# Designing a minibinder against MftB

The target is the mycofactocin system protein MftB, from an unclassified Sanguibacter.

Target sequence: MSYVLNPSLEIVEAEGGGIALDKKSGAYLQLNPLGFTVLQAMIDGRSLAEIHDDLVQEFPEQAGRIGADLDALEQDLLARSVVKKARR

Starting binder: GPKISEKKLKKIILEAADGKDQEEVMERLEKLIKEKIQENKDYSLDDNIVDPKEMIDKIAKELGLSEKKEKKVKKFYKKFLKRILKKYNQ

Structure prediction before any mutation:
């Protein structure tokens, strides 16, 4: 499964994370550094499985929770229309 | 998302409801949002999104603002968004 950024959105790297902004709807979201990194990886074509494995390597003590946390972030981004699923 | 002090946000919303939309109030809102984002230096994939509109709408409803005051809060938020857009050249 891969993702694309909602076409109406722009993302901007900002100090301490990132911003997703929808000029049409006026939606504005501030993301923390790790959340923004995951968002960028998703829209760069990385699967959640690939992102999960990278996070487990970086944060091995968190391995037991990373899957659930990543699923929750994906659902949140979909629910807020930040990303859309793309065919693969 | 990251915790934002509801007490501080409520004060800003009440000021906005009274038509106070000067730069100092806008700076307090931006600072409040960024305080939670800048605390994350380690693993923090939970509580990773701040949606200020959602938080403002929740508190405005909780306060029971009149239609007139709600319109002032919406005008304040639109002005805040324009400030953010200008800051990031959007």

All structures and binding effects described here come from computation, not from experiment.

## The binder's central loop

The first step makes two binder mutations, Asn40→Leu and Val50→His. Asn40 grazes target Asn32, while Val50 shares a backbone hydrogen bond with target Gln30. The variant ranks lower, so the starting binder remains the working design. The model cannot place it reliably, leaving the cause unclear.

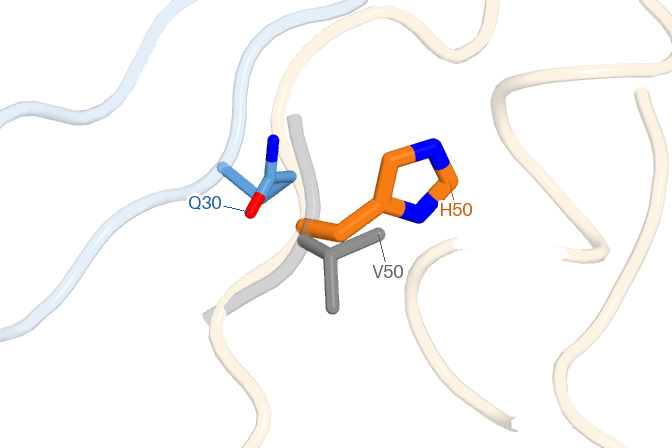
Val50→His beside target Gln30, with the old side chain gray, the new one orange and target residues blue. Each close-up shows one of several predicted models, with close polar atoms joined by dashes; a bond that most other predictions lack is treated as absent in the text.

Next comes Asn48→Ala, at a loop residue whose backbone hydrogen-bonds to that of target Asn32. This is expected to enhance affinity greatly and becomes the working design. Alanine keeps the bond and adds contact with target Leu73, while binder Ile49 reaches target Leu77. A small nonpolar side chain probably lets the loop settle against these leucines.

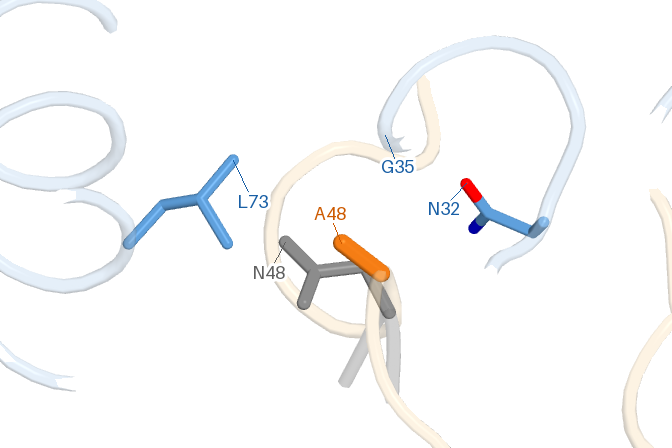
Asn48→Ala with target Asn32, Gly35 and Leu73.

Asp46→Pro replaces the binder's salt-bridge partner for target Arg65. The ranking is essentially unchanged, and Asp46 stays. Proline rests against target Asp69 instead, suggesting that the bridge is dispensable.

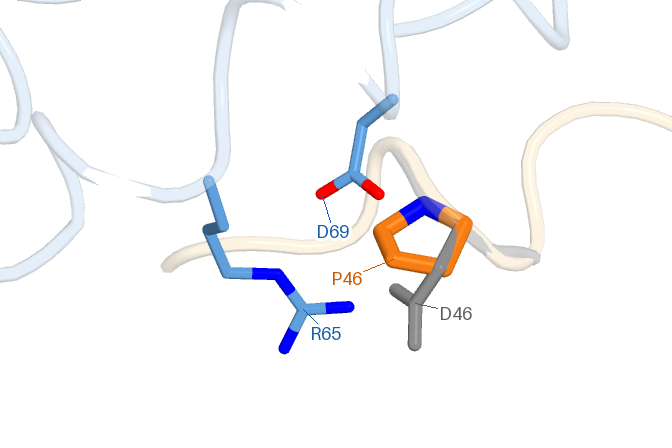
Asp46→Pro with target Arg65 and Asp69.

Ala48→Leu is paired with Leu81→Tyr in helix 4. Ala48 touches target Asn32 and Leu73, and Leu81 touches target Tyr28. The pair ranks far lower and is dropped. Both new side chains reach more of the target, but binder Ile49 loses target Leu73 and Leu77. The added bulk may unseat the loop.

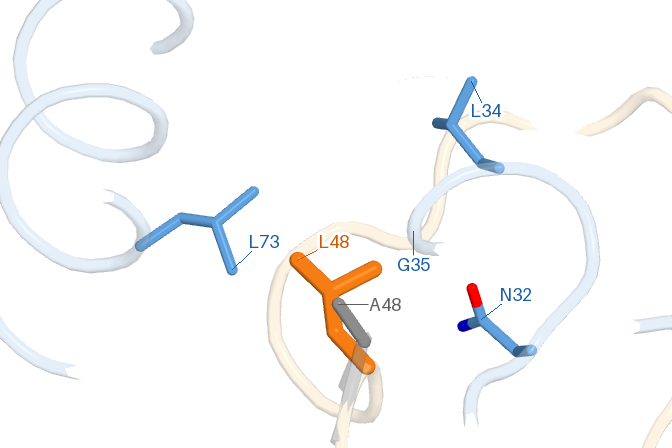
Ala48→Leu with target Asn32, Leu34, Gly35 and Leu73.

The next step combines Ser44→Pro and Leu45→Arg. Ser44 hydrogen-bonds to target Asn32, and Leu45 lies against target Leu34, Val38, Asp69, Leu70 and Leu73. By the model, this variant is more likely to bind, and both mutations carry forward. Pro44 retains a backbone bond to Asn32 and touches Leu34, while Arg45 keeps only Asp69. Proline may stiffen the loop and arginine may suit its acidic neighbor, but their contributions cannot be separated.

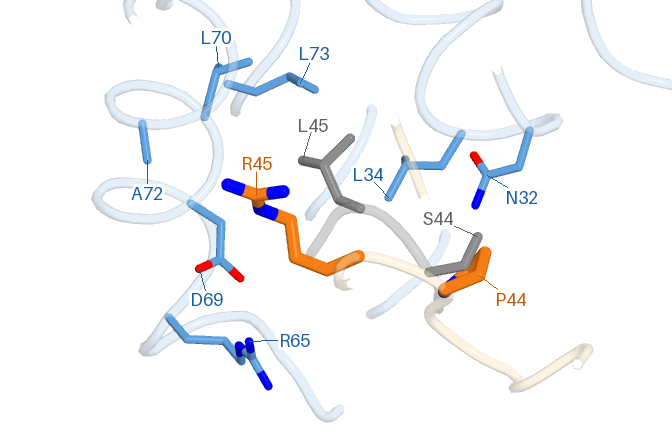
Ser44→Pro and Leu45→Arg with target Asn32, Leu34, Asp69 and Leu73.

Tyr43→Trp and Ile49→Leu alter the loop's broadest contacts. Tyr43 sits among target Leu34, Phe59, Gln62, Arg65 and Ile66 and hydrogen-bonds to Asp69. Ile49 spans target Leu29, Leu31, Leu73, Asp76, Leu77 and Arg80. The variant ranks much lower and is set aside. Tryptophan keeps the bond but trades Phe59 and Gln62 for Leu55 and Leu70, and leucine loses Leu73, Asp76 and Leu77. Shape seems to matter as well as hydrophobicity.

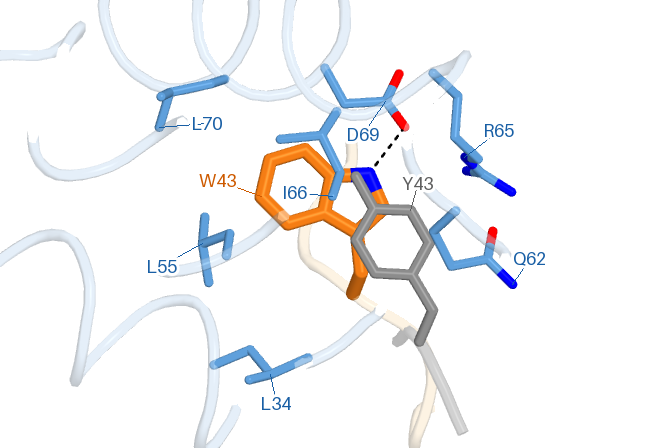
Tyr43→Trp with target Leu34, Leu55, Ile66, Asp69 and Leu70.

## Around target Asn32 and Tyr28

Pro44→Ser restores the original residue where proline meets target Asn32 and Leu34. With it comes Phe80→Tyr, at a helix 4 ring lying against target Tyr28. Together they are expected to reduce affinity, so neither stays. Serine holds the backbone bond but loses proline's packing, and tyrosine only skims Tyr28. Either loss could be responsible.

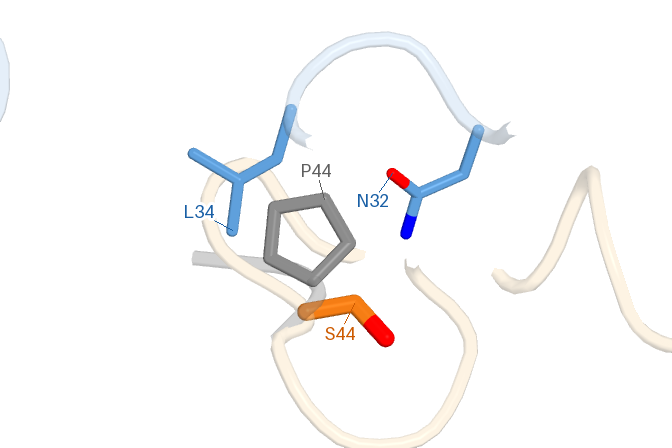
Pro44→Ser with target Asn32 and Leu34.

Asp47→Asn changes a loop residue that bonds through its backbone to target Asn32, while Phe80→Trp enlarges the ring against target Tyr28. This pair ranks higher and joins the working design. Both residues keep the same partners, so the contacts offer no explanation. A broader aromatic face or the removal of a negative charge might help.

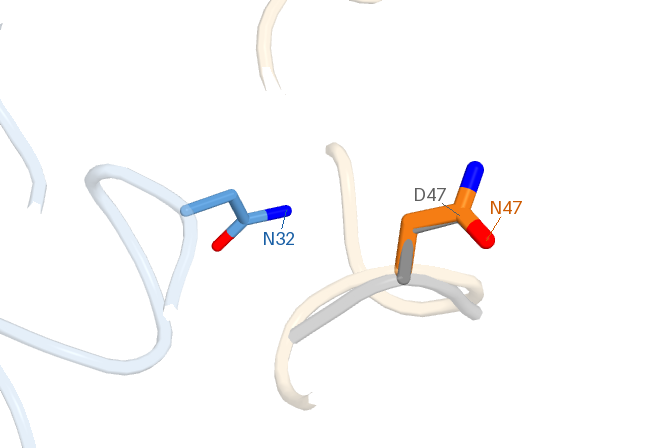
Asp47→Asn beside target Asn32.

## The helices and the loop they flank

In helix 2, Gln38→Met replaces a residue that hydrogen-bonds to target Glu15. Predicted affinity holds about level, and Gln38 is retained. Methionine finds no lasting partner, so that bond probably contributes little.

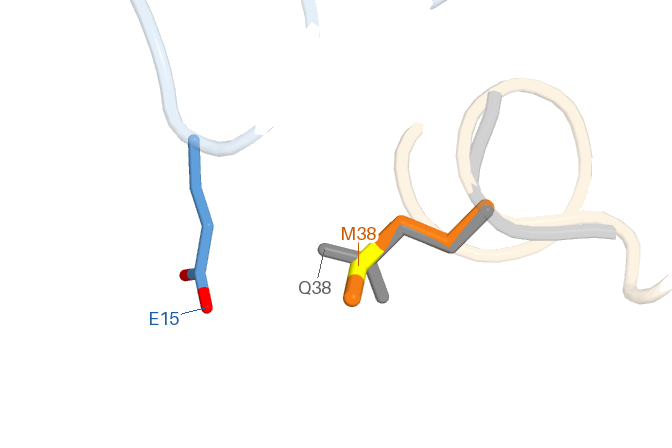
Gln38→Met beside target Glu15.

Glu54→Pro in helix 3 comes with Tyr77→Leu in helix 4. Glu54 forms a salt bridge with target Arg80, and Tyr77 brushes target Tyr28. The model finds the result much less likely to bind, and it is discarded. Neither replacement holds a target contact. The lost bridge could matter, as could proline's tendency to disrupt helices.

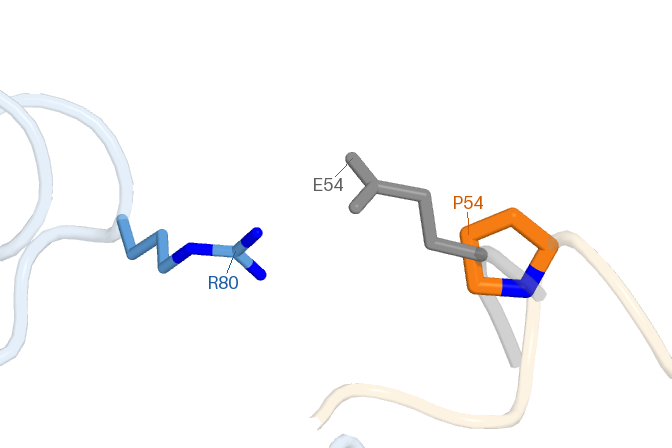
Glu54→Pro beside target Arg80.

Asp46→Pro returns, now with Trp80→Phe. Asp46 no longer has a stable partner, while Trp80 leans on target Tyr28. The combination ranks far lower and is not kept. The binder shifts: Pro46 meets target Leu34, Val38 and Asp69, and Ala48 loses target Asn32 and Leu73. Proline was tolerated earlier, but it may fit poorly in a loop that now contains Pro44. The smaller ring could also contribute.

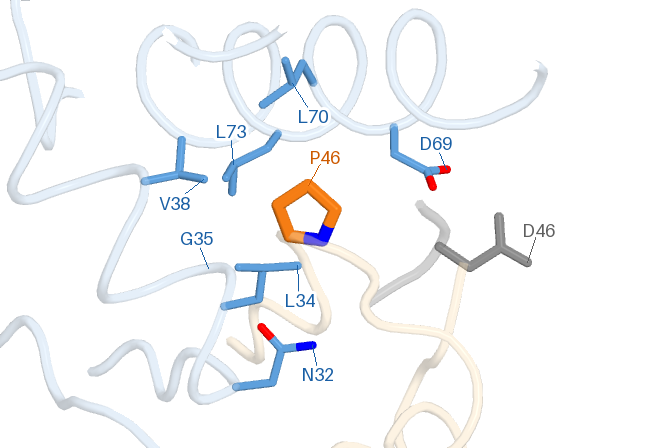
Asp46→Pro with target Leu34, Val38 and Asp69, the old binder overlaid on the new pose.

Another step joins Asp46→Pro, at that same unpartnered position, to Tyr43→Glu, at the ring between target Leu34, Phe59 and Ile66. This is expected to reduce affinity sharply, and the working design stands. The binder again shifts, with Glu43 only glancing off target Asn32. An acid is probably a poor match for a partly hydrophobic site beside target Asp69, though proline may share the blame.

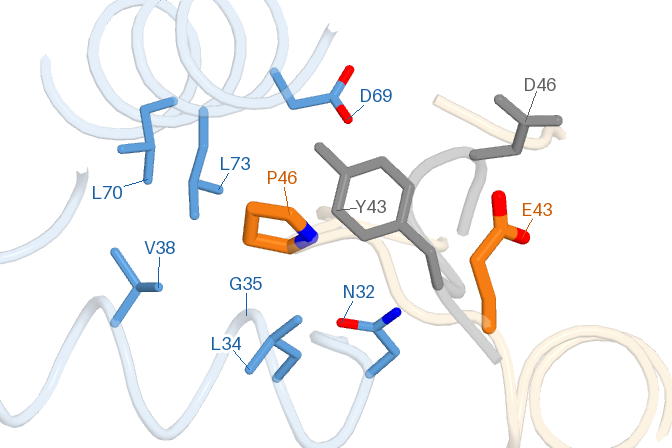
Tyr43→Glu and Asp46→Pro with target Asn32, Leu34, Val38 and Asp69.

Pro52→Leu changes the start of helix 3, where proline rests on target Tyr28. It ranks much lower and is rejected. Leucine keeps that contact and even adds a backbone hydrogen bond, so the contacts do not account for the drop. Proline's rigidity may help set the junction between loop and helix.

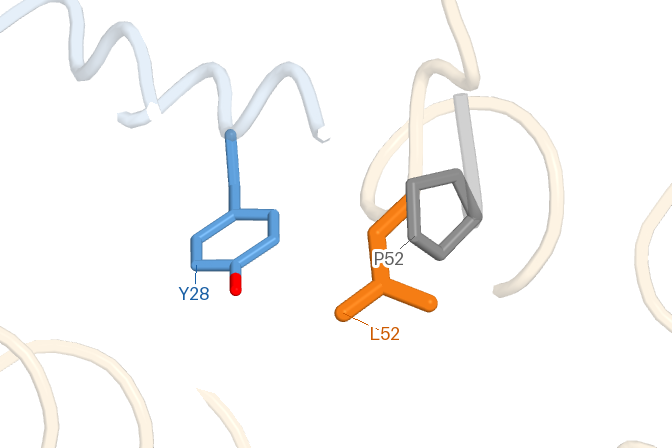
Pro52→Leu beside target Tyr28.

Asp51→Trp and Pro52→Trp put large rings at that junction. Asp51 touches target Leu29 and forms a salt bridge with target Arg80, while Pro52 meets target Tyr28. The variant is far less likely to bind, by the model, and is left behind. The rings add contacts with target Asp76, Val82 and Gln30, but apparently these cannot make up for losing the bridge and the proline.

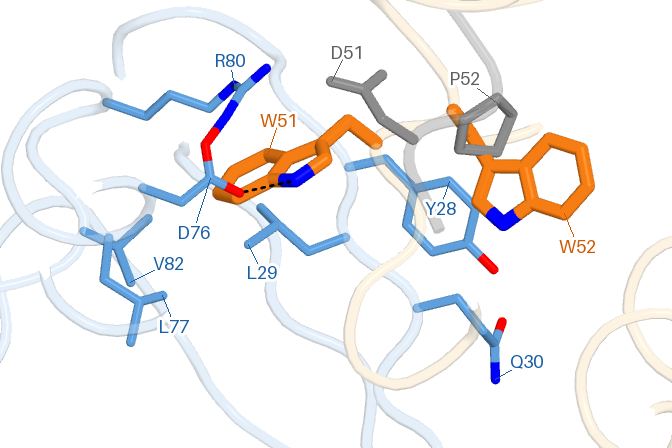
Asp51→Trp and Pro52→Trp with target Tyr28, Gln30, Asp76, Arg80 and Val82.

## The loop and the interface rim

Asn40→Leu and Asn89→Lys change binder residues with no persistent target contact. The pair ranks far lower and is dropped. Neither new side chain engages the target. Binder Gln38 loses its bond to target Glu15, but that loss cost little before, so the contacts leave this result unexplained.

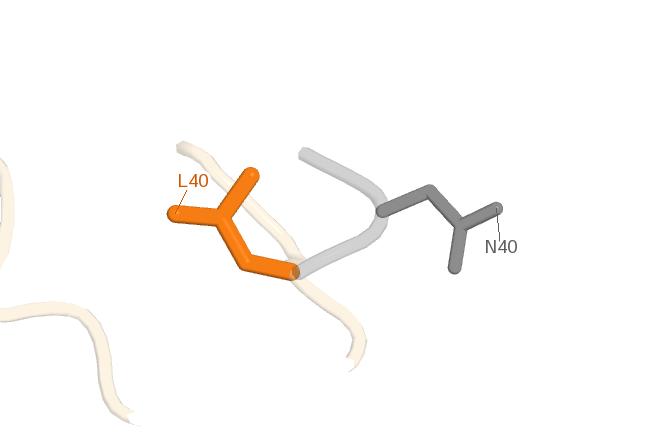
Asn40→Leu, with no target residue near enough to draw.

Pro44→Ser and Pro52→Met replace the prolines against target Leu34 and Tyr28, respectively. A large fall in affinity is predicted, so both prolines remain. No dependable binding pose emerges. One possible reason is that the loop becomes too flexible.

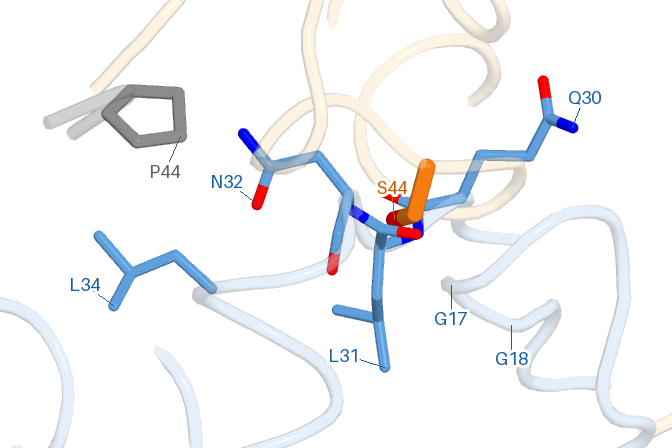
Pro44→Ser with target Asn32 and Leu34, the variant overlaid on the earlier design's pose.

Asn47→Gln and Ala48→Lys lengthen residues whose backbones bond to target Asn32, with Ala48 also touching target Leu73. The variant ranks much lower and is not adopted. Those bonds survive and lysine reaches target Gly35, but binder Pro44 loses its own bond to Asn32. Binder Arg45 also leaves target Asp69 and nears the like-charged target Arg65. As with leucine at position 48, crowding is a plausible cause.

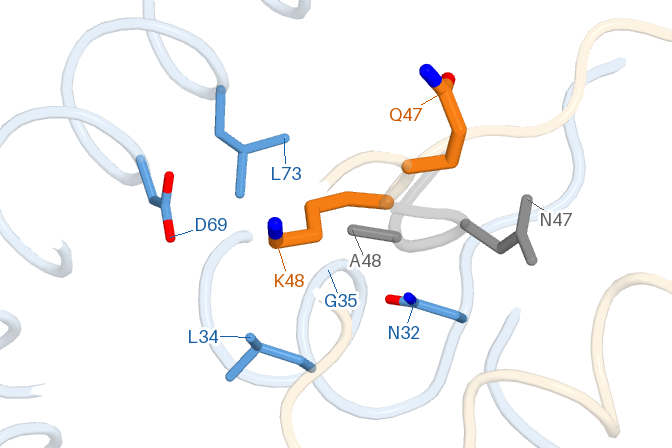
Asn47→Gln and Ala48→Lys with target Asn32, Gly35, Asp69 and Leu73.

Asn40→Leu is then made alone, at a loop position with no regular target partner. It is expected to reduce affinity greatly, and Asn40 stays. Leucine finds no partner either, so the contacts give no clear reason. Asparagine may support a backbone turn that leucine adopts less readily, which would fit both earlier variants carrying this mutation.

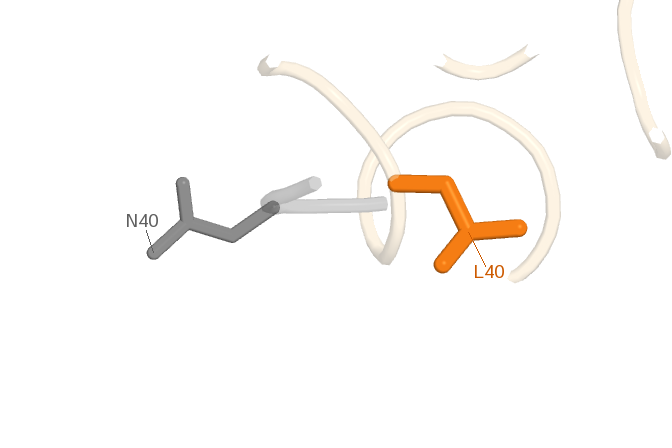
Asn40→Leu, with the old binder overlaid on the new pose and no target residue near enough to draw.

## What MftB wants from a binder

The best design carries Ser44→Pro, Leu45→Arg, Asp47→Asn, Asn48→Ala and Phe80→Trp. It ranks far higher than the starting binder, and its interface is predicted with confidence.

Final binder: GPKISEKKLKKIILEAADGKDQEEVMERLEKLIKEKIQENKDYPRDNAIVDPKEMIDKIAKELGLSEKKEKKVKKFYKKWLKRILKKYNQ

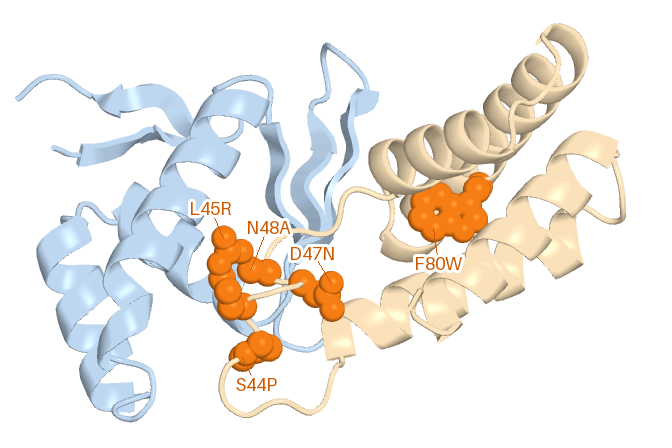
The final complex, with the target pale blue, the binder pale orange and side chains that differ from the start as orange spheres.

The predictions favor a closely fitting loop whose backbone, at binder positions 44, 47, 48 and 50, hydrogen-bonds to target Asn32 and Gln30. Binder Tyr43 supplies a ring for the site around target Leu34 and Phe59, and Ile49 supplies a branched hydrophobic side chain for the target's leucine cluster. Between them, a small residue at position 48 gives the clearest single gain.

They also favor rigid Pro52 and, on evidence from paired mutations, Pro44, neutral Asn47 and aromatic Trp80, which joins Pro52, Leu81 and Ile84 against target Tyr28. Charges are complementary in the final model: binder Asp51 and Glu54 pair with target Arg80, and binder Arg45 with target Asp69.

The predictions argue against replacing Pro52 or putting leucine at position 40. Less certainly, they disfavor bulk at 48, an acid at 43 and proline at 46 alongside Pro44. Larger side chains often touch more of this target while ranking lower, so added contact is a poor guide unless the loop keeps its fit.